# Mutating a minibinder against an AbiEi family antitoxin

The target is a type IV toxin-antitoxin system AbiEi family antitoxin domain-containing protein from Microcella.

Target sequence: MREFFTFEDCIAHHGGIMSRAELLRVGWTSHDVRIGVQYGWLHRLCRGWYGSVDLPAAVRASWAHGGPLACVSALEYLGAISSAGIEAPPHVCRPSRGHRLRYSGPAVVHWSDADANSGDRWCVSLEAALRQAALCAPERMPESTRPGGEPTQWSF

Starting binder: MLLELLVSAMARLDEGAKRGNPEEVAEEVLAELEEAIKNGGYPERMRKQLRRFMRRIRRRARRAQ

Predicted structure:
């Protein structure tokens, strides 16, 4: 609150997605957050996480499952591959020891501490997405990623 | 196509690291990525990711000695 007058400015300054702890740390109270969600000044994405009302639908859907876009969903969002279709589940990256979420909608979850923090809050890094897709959905990737053997583990 | 270029780049960089010529391979890959960024008309979210990828390639190649 002291540094920012609105949730819009606060969340935008923090990349569009903030935890409850981060909101409290910059001066918002639990009451402020509850009122802000109630009045539509920010969206609750999942337990303990909040986002800008302007988040793209794909990012919001990913964060309903507790993490950034991953794998083929990240590649689709970035424009590197075409969408798989209307009913394809989102691919989401989460920390390996992330808390179980109550939301049970369809998703393909990629558990990785390193990958979950590899990009920004919206999307894993390009490198992480490519590696995840090569393992998870090789049919969506150029033939050079298909085994013969295991995909290359290239880390940055 | 960008996806094919990216997949090829990752494979070539890995092979270069194994063979001991990572800087030479990195230079080749970086030139191709630079050309792709210049000509490709990609949205800004992809351009940002490509620049980050290129920076990591440079850093990785220097450490692979």
């Amino acid at each position: 609150m002291r540094e920012f007058f609105t949730f819009e400015d606060c969340i935008a300054h923090h990349g569009g997605i903030m935890s409850r702890a981060e909101l409290l740390r910059v001066g918002w109270t639990s009451h402020d957050v509850r009122i802000g969600v109630q009045y539509g000044w920010l969206h609750r994405l999942c337990r303990g996480w909040y986002g800008s009302v302007d988040l793209p639908a794909a990012v919001r859907a990913s964060w309903a499952h507790g993490g950034p876009l991953a794998c083929v969903s990240a590649l689709e969002y970035l424009g590197a591959i075409s969408s798989a279709g209307i009913e394809a589940p989102p691919h989401v990256c989460r920390p390996s020891r992330g808390h179980r979420l109550r939301y049970s909608g369809p998703a393909v979850v990629h558990w990785s501490d390193a990958d979950a923090n590899s990009g920004d809050r919206w999307c894993v890094s390009l490198e992480a997405a490519l590696r995840q897709a090569a393992l998870c959905a090789p049919e969506r990737m150029p033939e050079s990623t298909r085994p013969g053997g295991e995909p290359t583990q290239w880390s940055f | 196509m960008l996806l094919e270029l990216l997949v090829s780049a990752m494979a070539r960089l890995d092979e270069g690291a194994k063979r001991g010529n990572p800087e030479e391979v990195a230079e080749e890959v970086l030139a191709e990525l630079e050309e792709a960024i210049k000509n490709g008309g990609y949205p800004e979210r992809m351009r940002k990711q490509l620049r980050r990828f290129m920076r990591r390639i440079r850093r990785r190649a220097r450490r692979a000695q």

All structures and effects here come from a prediction model, not from measurement, and real binding may differ.

## The faces of helices 1 and 3

Trial 1 makes L50P in binder helix 3 and is predicted to be strongly deleterious. L50 only grazes target L126, yet with proline the model cannot place the binder reliably. Proline lacks a backbone NH and probably disrupts the helix.

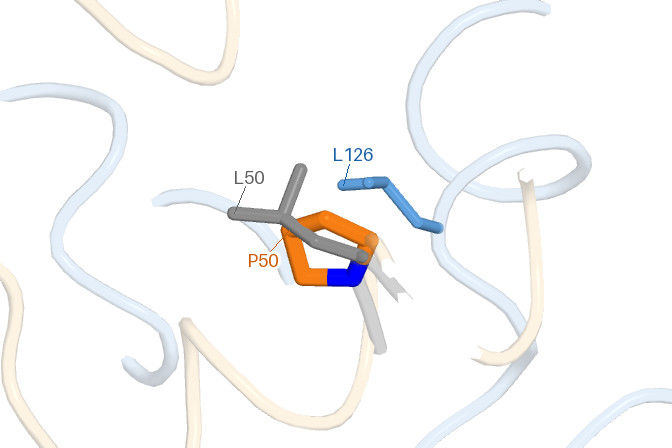
L50P overlaid on the earlier pose near target L126, with the old side chain gray, the new one orange and target residues blue. Throughout, dashed lines are the polar contacts of just the one model drawn; the text counts only contacts that most of the models share.

In trial 2, L13D+F53I is predicted to be strongly deleterious. L13 in helix 1 rests on target W154, while aspartate finds no stable partner. In helix 3, I53 keeps target E127 and gains L126 but gives up W154 and F156. Losing hydrophobic cover on these rings may be the cost, though either mutation could be responsible.

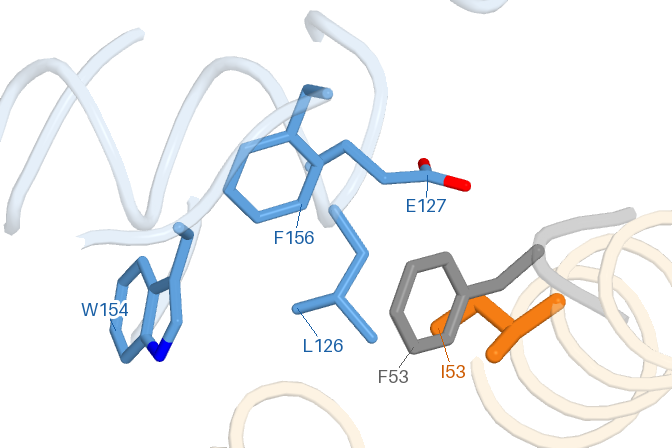
F53I with target L126, E127, W154 and F156.

## Helix 1 beside target P142

For L3F+V7L, trial 3, the prediction is strongly deleterious. L3 lies against target I81, M141 and P142, and V7 against P142 and T145. Both larger side chains keep these partners and reach others, including target L130. The extra contacts do not explain the decline, although crowding is possible.

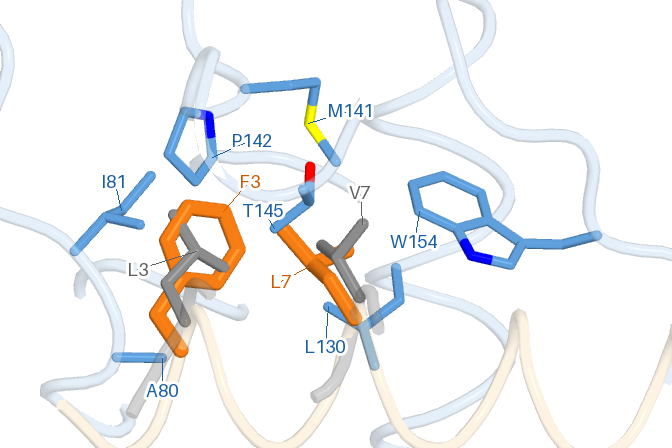
L3F+V7L among target A80, I81, L130, M141, P142, T145 and W154.

Trial 4, L3A+V7I, is also predicted to be strongly deleterious. A3 forms a backbone hydrogen bond with target A80 but loses I81 and M141, while I7 adds target L130, M141 and W154. Alanine may leave a hydrophobic gap, or position 7, enlarged in both trials, may have little spare room.

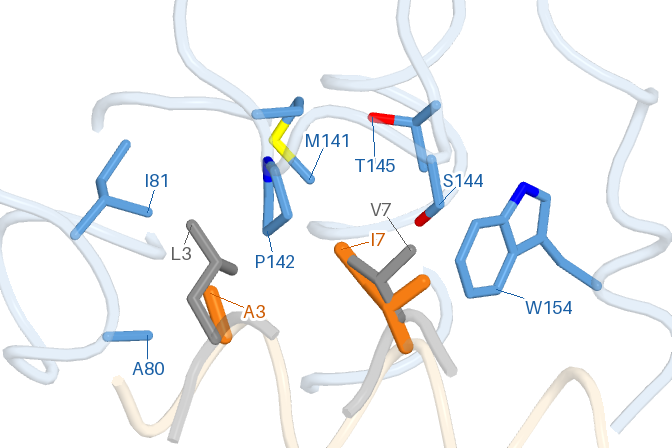
L3A+V7I near target A80, I81, M141, P142, T145 and W154.

## Helix 3 beside target L78

R45P, in trial 5, is predicted to be neutral. R45 lies against target Y77 and L78 and hydrogen-bonds to the Y77 backbone. Proline keeps only the packing on Y77, so the hydrogen bond seems dispensable. Position 45 is likely near enough to the start of the helix to accept proline.

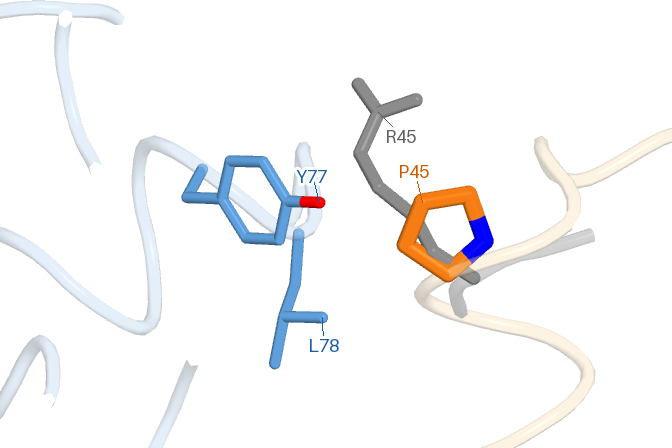
R45P beside target Y77 and L78.

Trial 6 introduces Q49A, which is predicted to be beneficial and is carried forward. Q49 contacts target L78, S125 and L126 and hydrogen-bonds to the backbone of V124 and L126. Alanine touches only L78, and elsewhere binder L13 gains target F156. A small, helix-favoring residue may let the surfaces settle together without burying a polar amide.

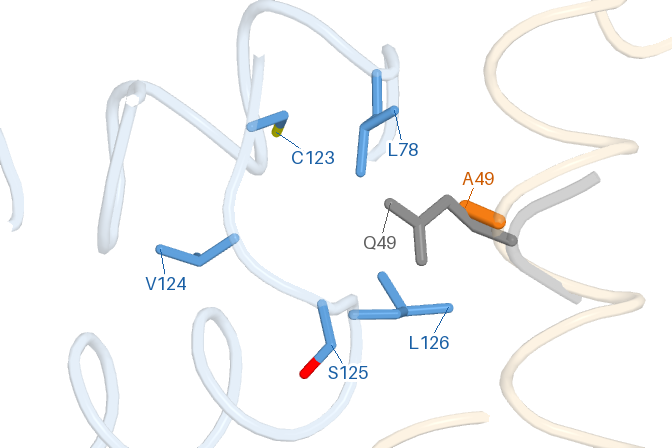
Q49A with target L78, V124, S125 and L126.

## Both helices around target E127 and L130

Against the best design so far, now carrying A49, M10L+D14E in trial 7 is predicted to be neutral. M10 contacts target E127, L130 and W154, whereas leucine contacts L130 and F156, plausibly filling the same hydrophobic role. E14 loses the hydrogen bond from D14 to target S155 and only brushes Q153 and F156.

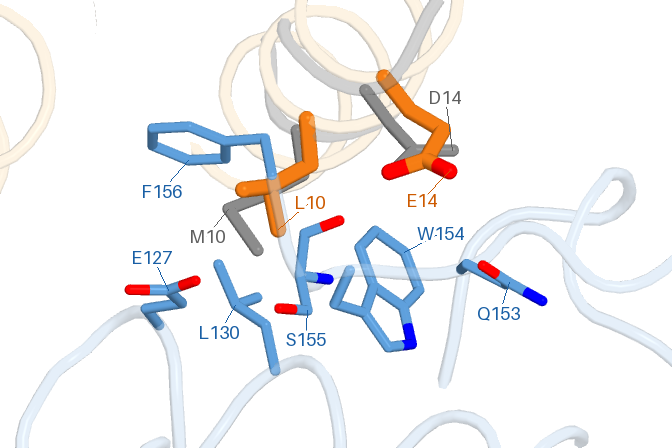
M10L+D14E near target E127, L130, Q153, W154, S155 and F156.

A strongly deleterious effect is predicted for trial 8, L6K+M10I. L6 sits on target L126 and L130 next to M10, and the variant has no dependable binding pose. Lysine would bring charge onto these leucines, and β-branched isoleucine may fit less well than methionine. The trial cannot separate the two effects.

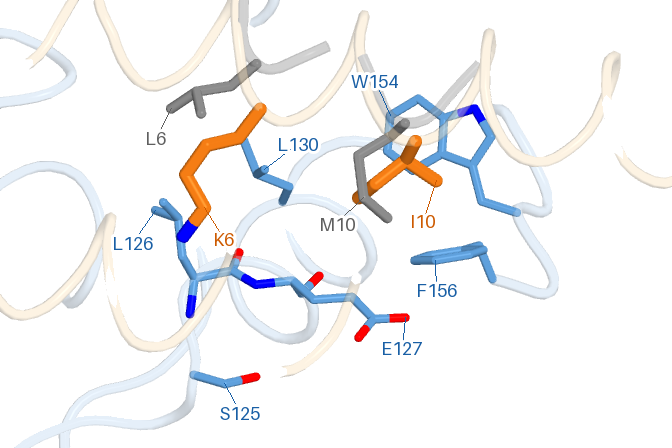
L6K+M10I overlaid on the earlier pose near target L126, E127, L130, W154 and F156.

Trial 9 tests F53L and is predicted to be neutral. In the best design so far, F53 leans on target E127, and leucine does the same. An aromatic ring appears unnecessary here.

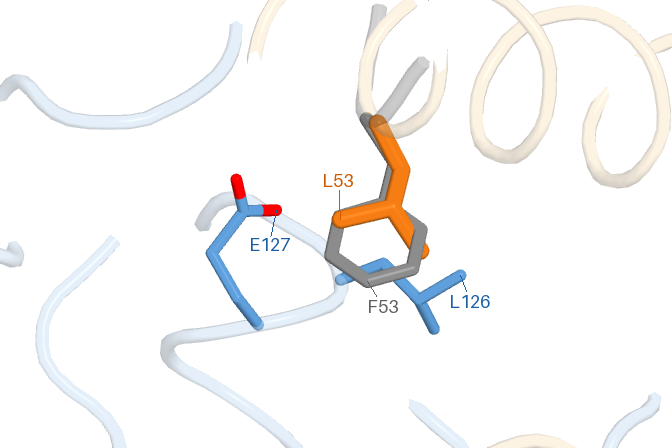
F53L beside target L126 and E127.

R45N+A49E, trial 10, is predicted to be strongly deleterious. N45 keeps target L78 but loses Y77. E49 still touches L78 but puts a negative charge near target D120. Since position 45 tolerates proline, repulsion at 49 is the likelier cause, though it is not tested alone.

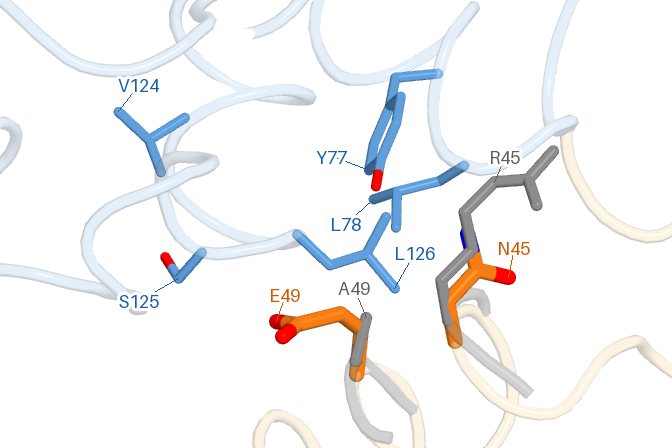
R45N+A49E with target Y77, L78, V124, S125 and L126.

In trial 11, M10H is predicted to be deleterious. Histidine loses the packing of methionine on target L130 and W154 and hardly reaches E127. The binder shifts, with L3 leaving target I81, and L13 and R60 leaving target F156. A rigid, polar ring seems a poor substitute for a hydrophobic chain that helps seat the binder.

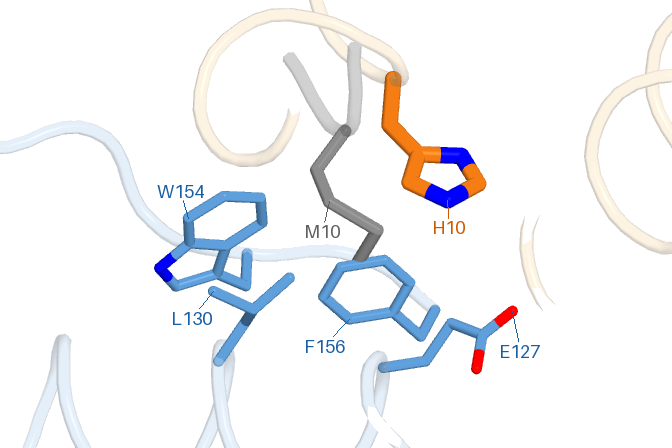
M10H among target E127, L130, W154 and F156.

## Target residues S144 to F156 and the helix 3 face

The prediction for D14E+R52N in trial 12 is neutral. E14 trades the hydrogen bond to target S155 for packing on T152, and N52 loses the contact of arginine with target G119. Together with trial 7, this suggests that neither original contact is essential.

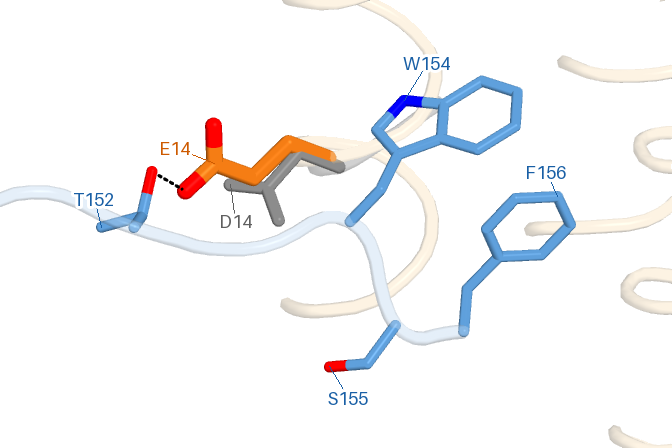
D14E near target T152, W154, S155 and F156.

Trial 13 combines A11K+M46I and is predicted to be beneficial, so both mutations are kept. A11 scarcely reaches target W154, whereas lysine lies against the ring and hydrogen-bonds to the target S144 backbone. Its long carbon chain and charged tip suit this mixed surface. I46 keeps target L78 and exchanges A80 for L126, bridging the leucines. Either mutation or both may supply the gain.

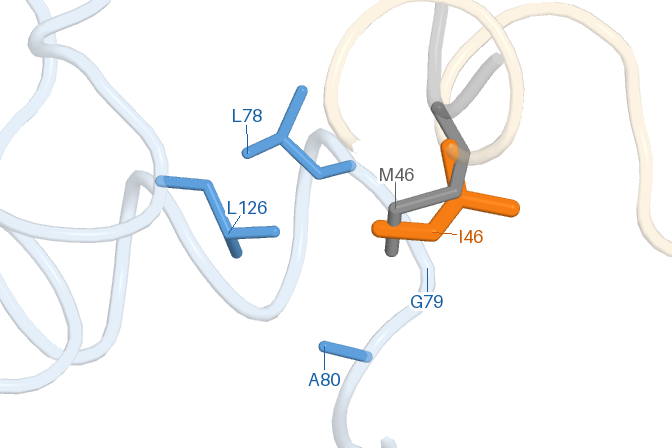
M46I with target L78, G79, A80 and L126.

Relative to this new best design so far, M10I+R45F in trial 14 is predicted to be strongly deleterious. M10 now touches target F156 as well as E127, L130 and W154, and R45 still meets target Y77 and L78. The variant cannot be placed with confidence. M10I is shared with trial 8, which casts suspicion on it, but it is never tested alone.

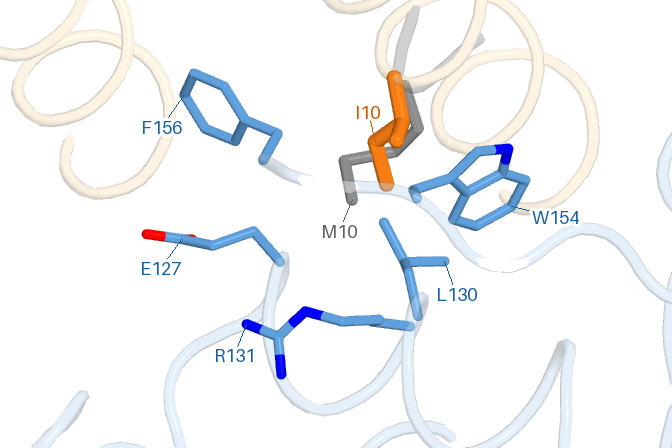
M10I overlaid on the earlier pose near target E127, L130, R131, W154 and F156.

With V7I+A49E, trial 15 is predicted to be strongly deleterious. V7 fits against target P142, T145 and W154, and A49 against target L78 and L126, but the variant yields no reliable pose. Each mutation has appeared in an earlier unfavorable pair, so crowding at 7 and charge at 49 both remain plausible causes.

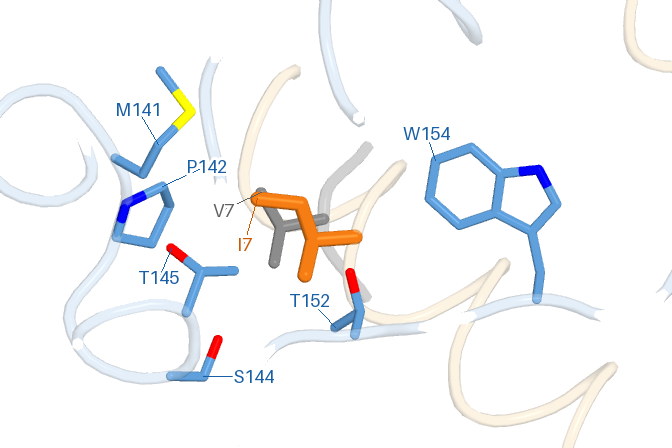
V7I among target M141, P142, S144, T145, T152 and W154.

L13A, in trial 16, is predicted to be strongly deleterious. L13 rests on target F156, while alanine makes no lasting target contact, and binder D14 loses its hydrogen bond to target S155. This single mutation suggests that a sizeable hydrophobic side chain at 13 helps hold the target's tail, and that L13D could account for trial 2.

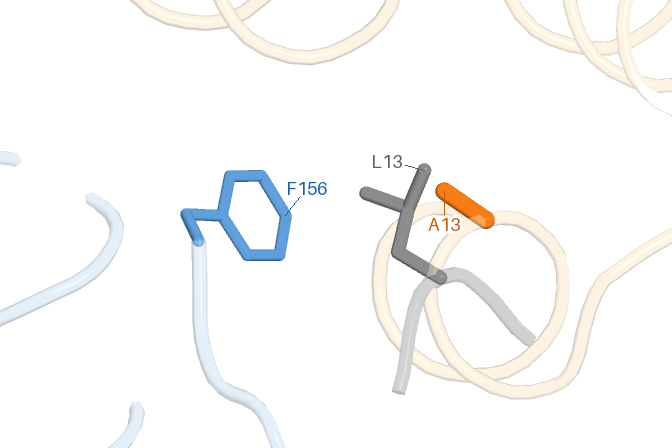
L13A beside target F156.

## The whole interface

The best design overall is that of trial 13, with A11K+M46I+Q49A. It is predicted to improve on the start, and its interface is modelled with confidence.

Final binder: MLLELLVSAMKRLDEGAKRGNPEEVAEEVLAELEEAIKNGGYPERIRKALRRFMRRIRRRARRAQ

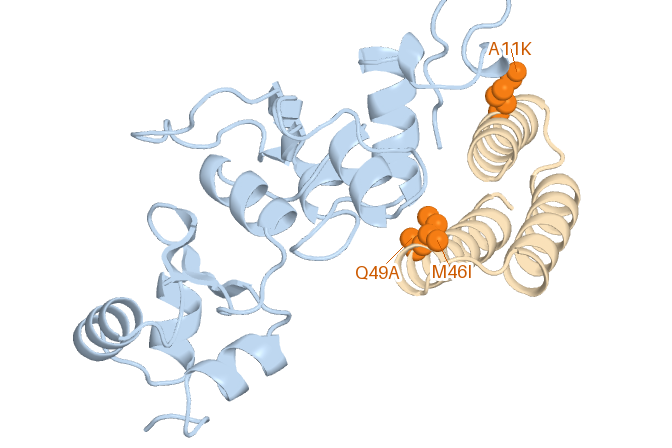
The final complex, with the target pale blue, the binder pale orange and side chains that differ from the start as orange spheres.

The predictions favor a hydrophobic face on binder helix 1. L3 and V7 cover the area around target P142, L6 and M10 meet target L130, and L13 rests on target F156. The evidence is clearest for leucine at 13 and for methionine, or probably leucine, at 10. K11, reaching target W154 and S144, is favored together with I46.

On binder helix 3, the predictions favor compact nonpolar residues against target L78 and L126: I46 and especially A49, with L50 alongside. Position 53 accepts phenylalanine or leucine. Binder R56 forms a salt bridge with target E127, though it is never varied, and the polar contacts at binder positions 14, 45 and 52 appear replaceable.

The predictions disfavor proline at binder position 50, histidine at 10 and alanine at 13. On the weaker evidence of paired mutations, they also argue against charge at 6 or 13, glutamate at 49, isoleucine at 10, and resizing 3 while enlarging 7. For this target, the fit of nonpolar side chains appears to matter more than added contacts.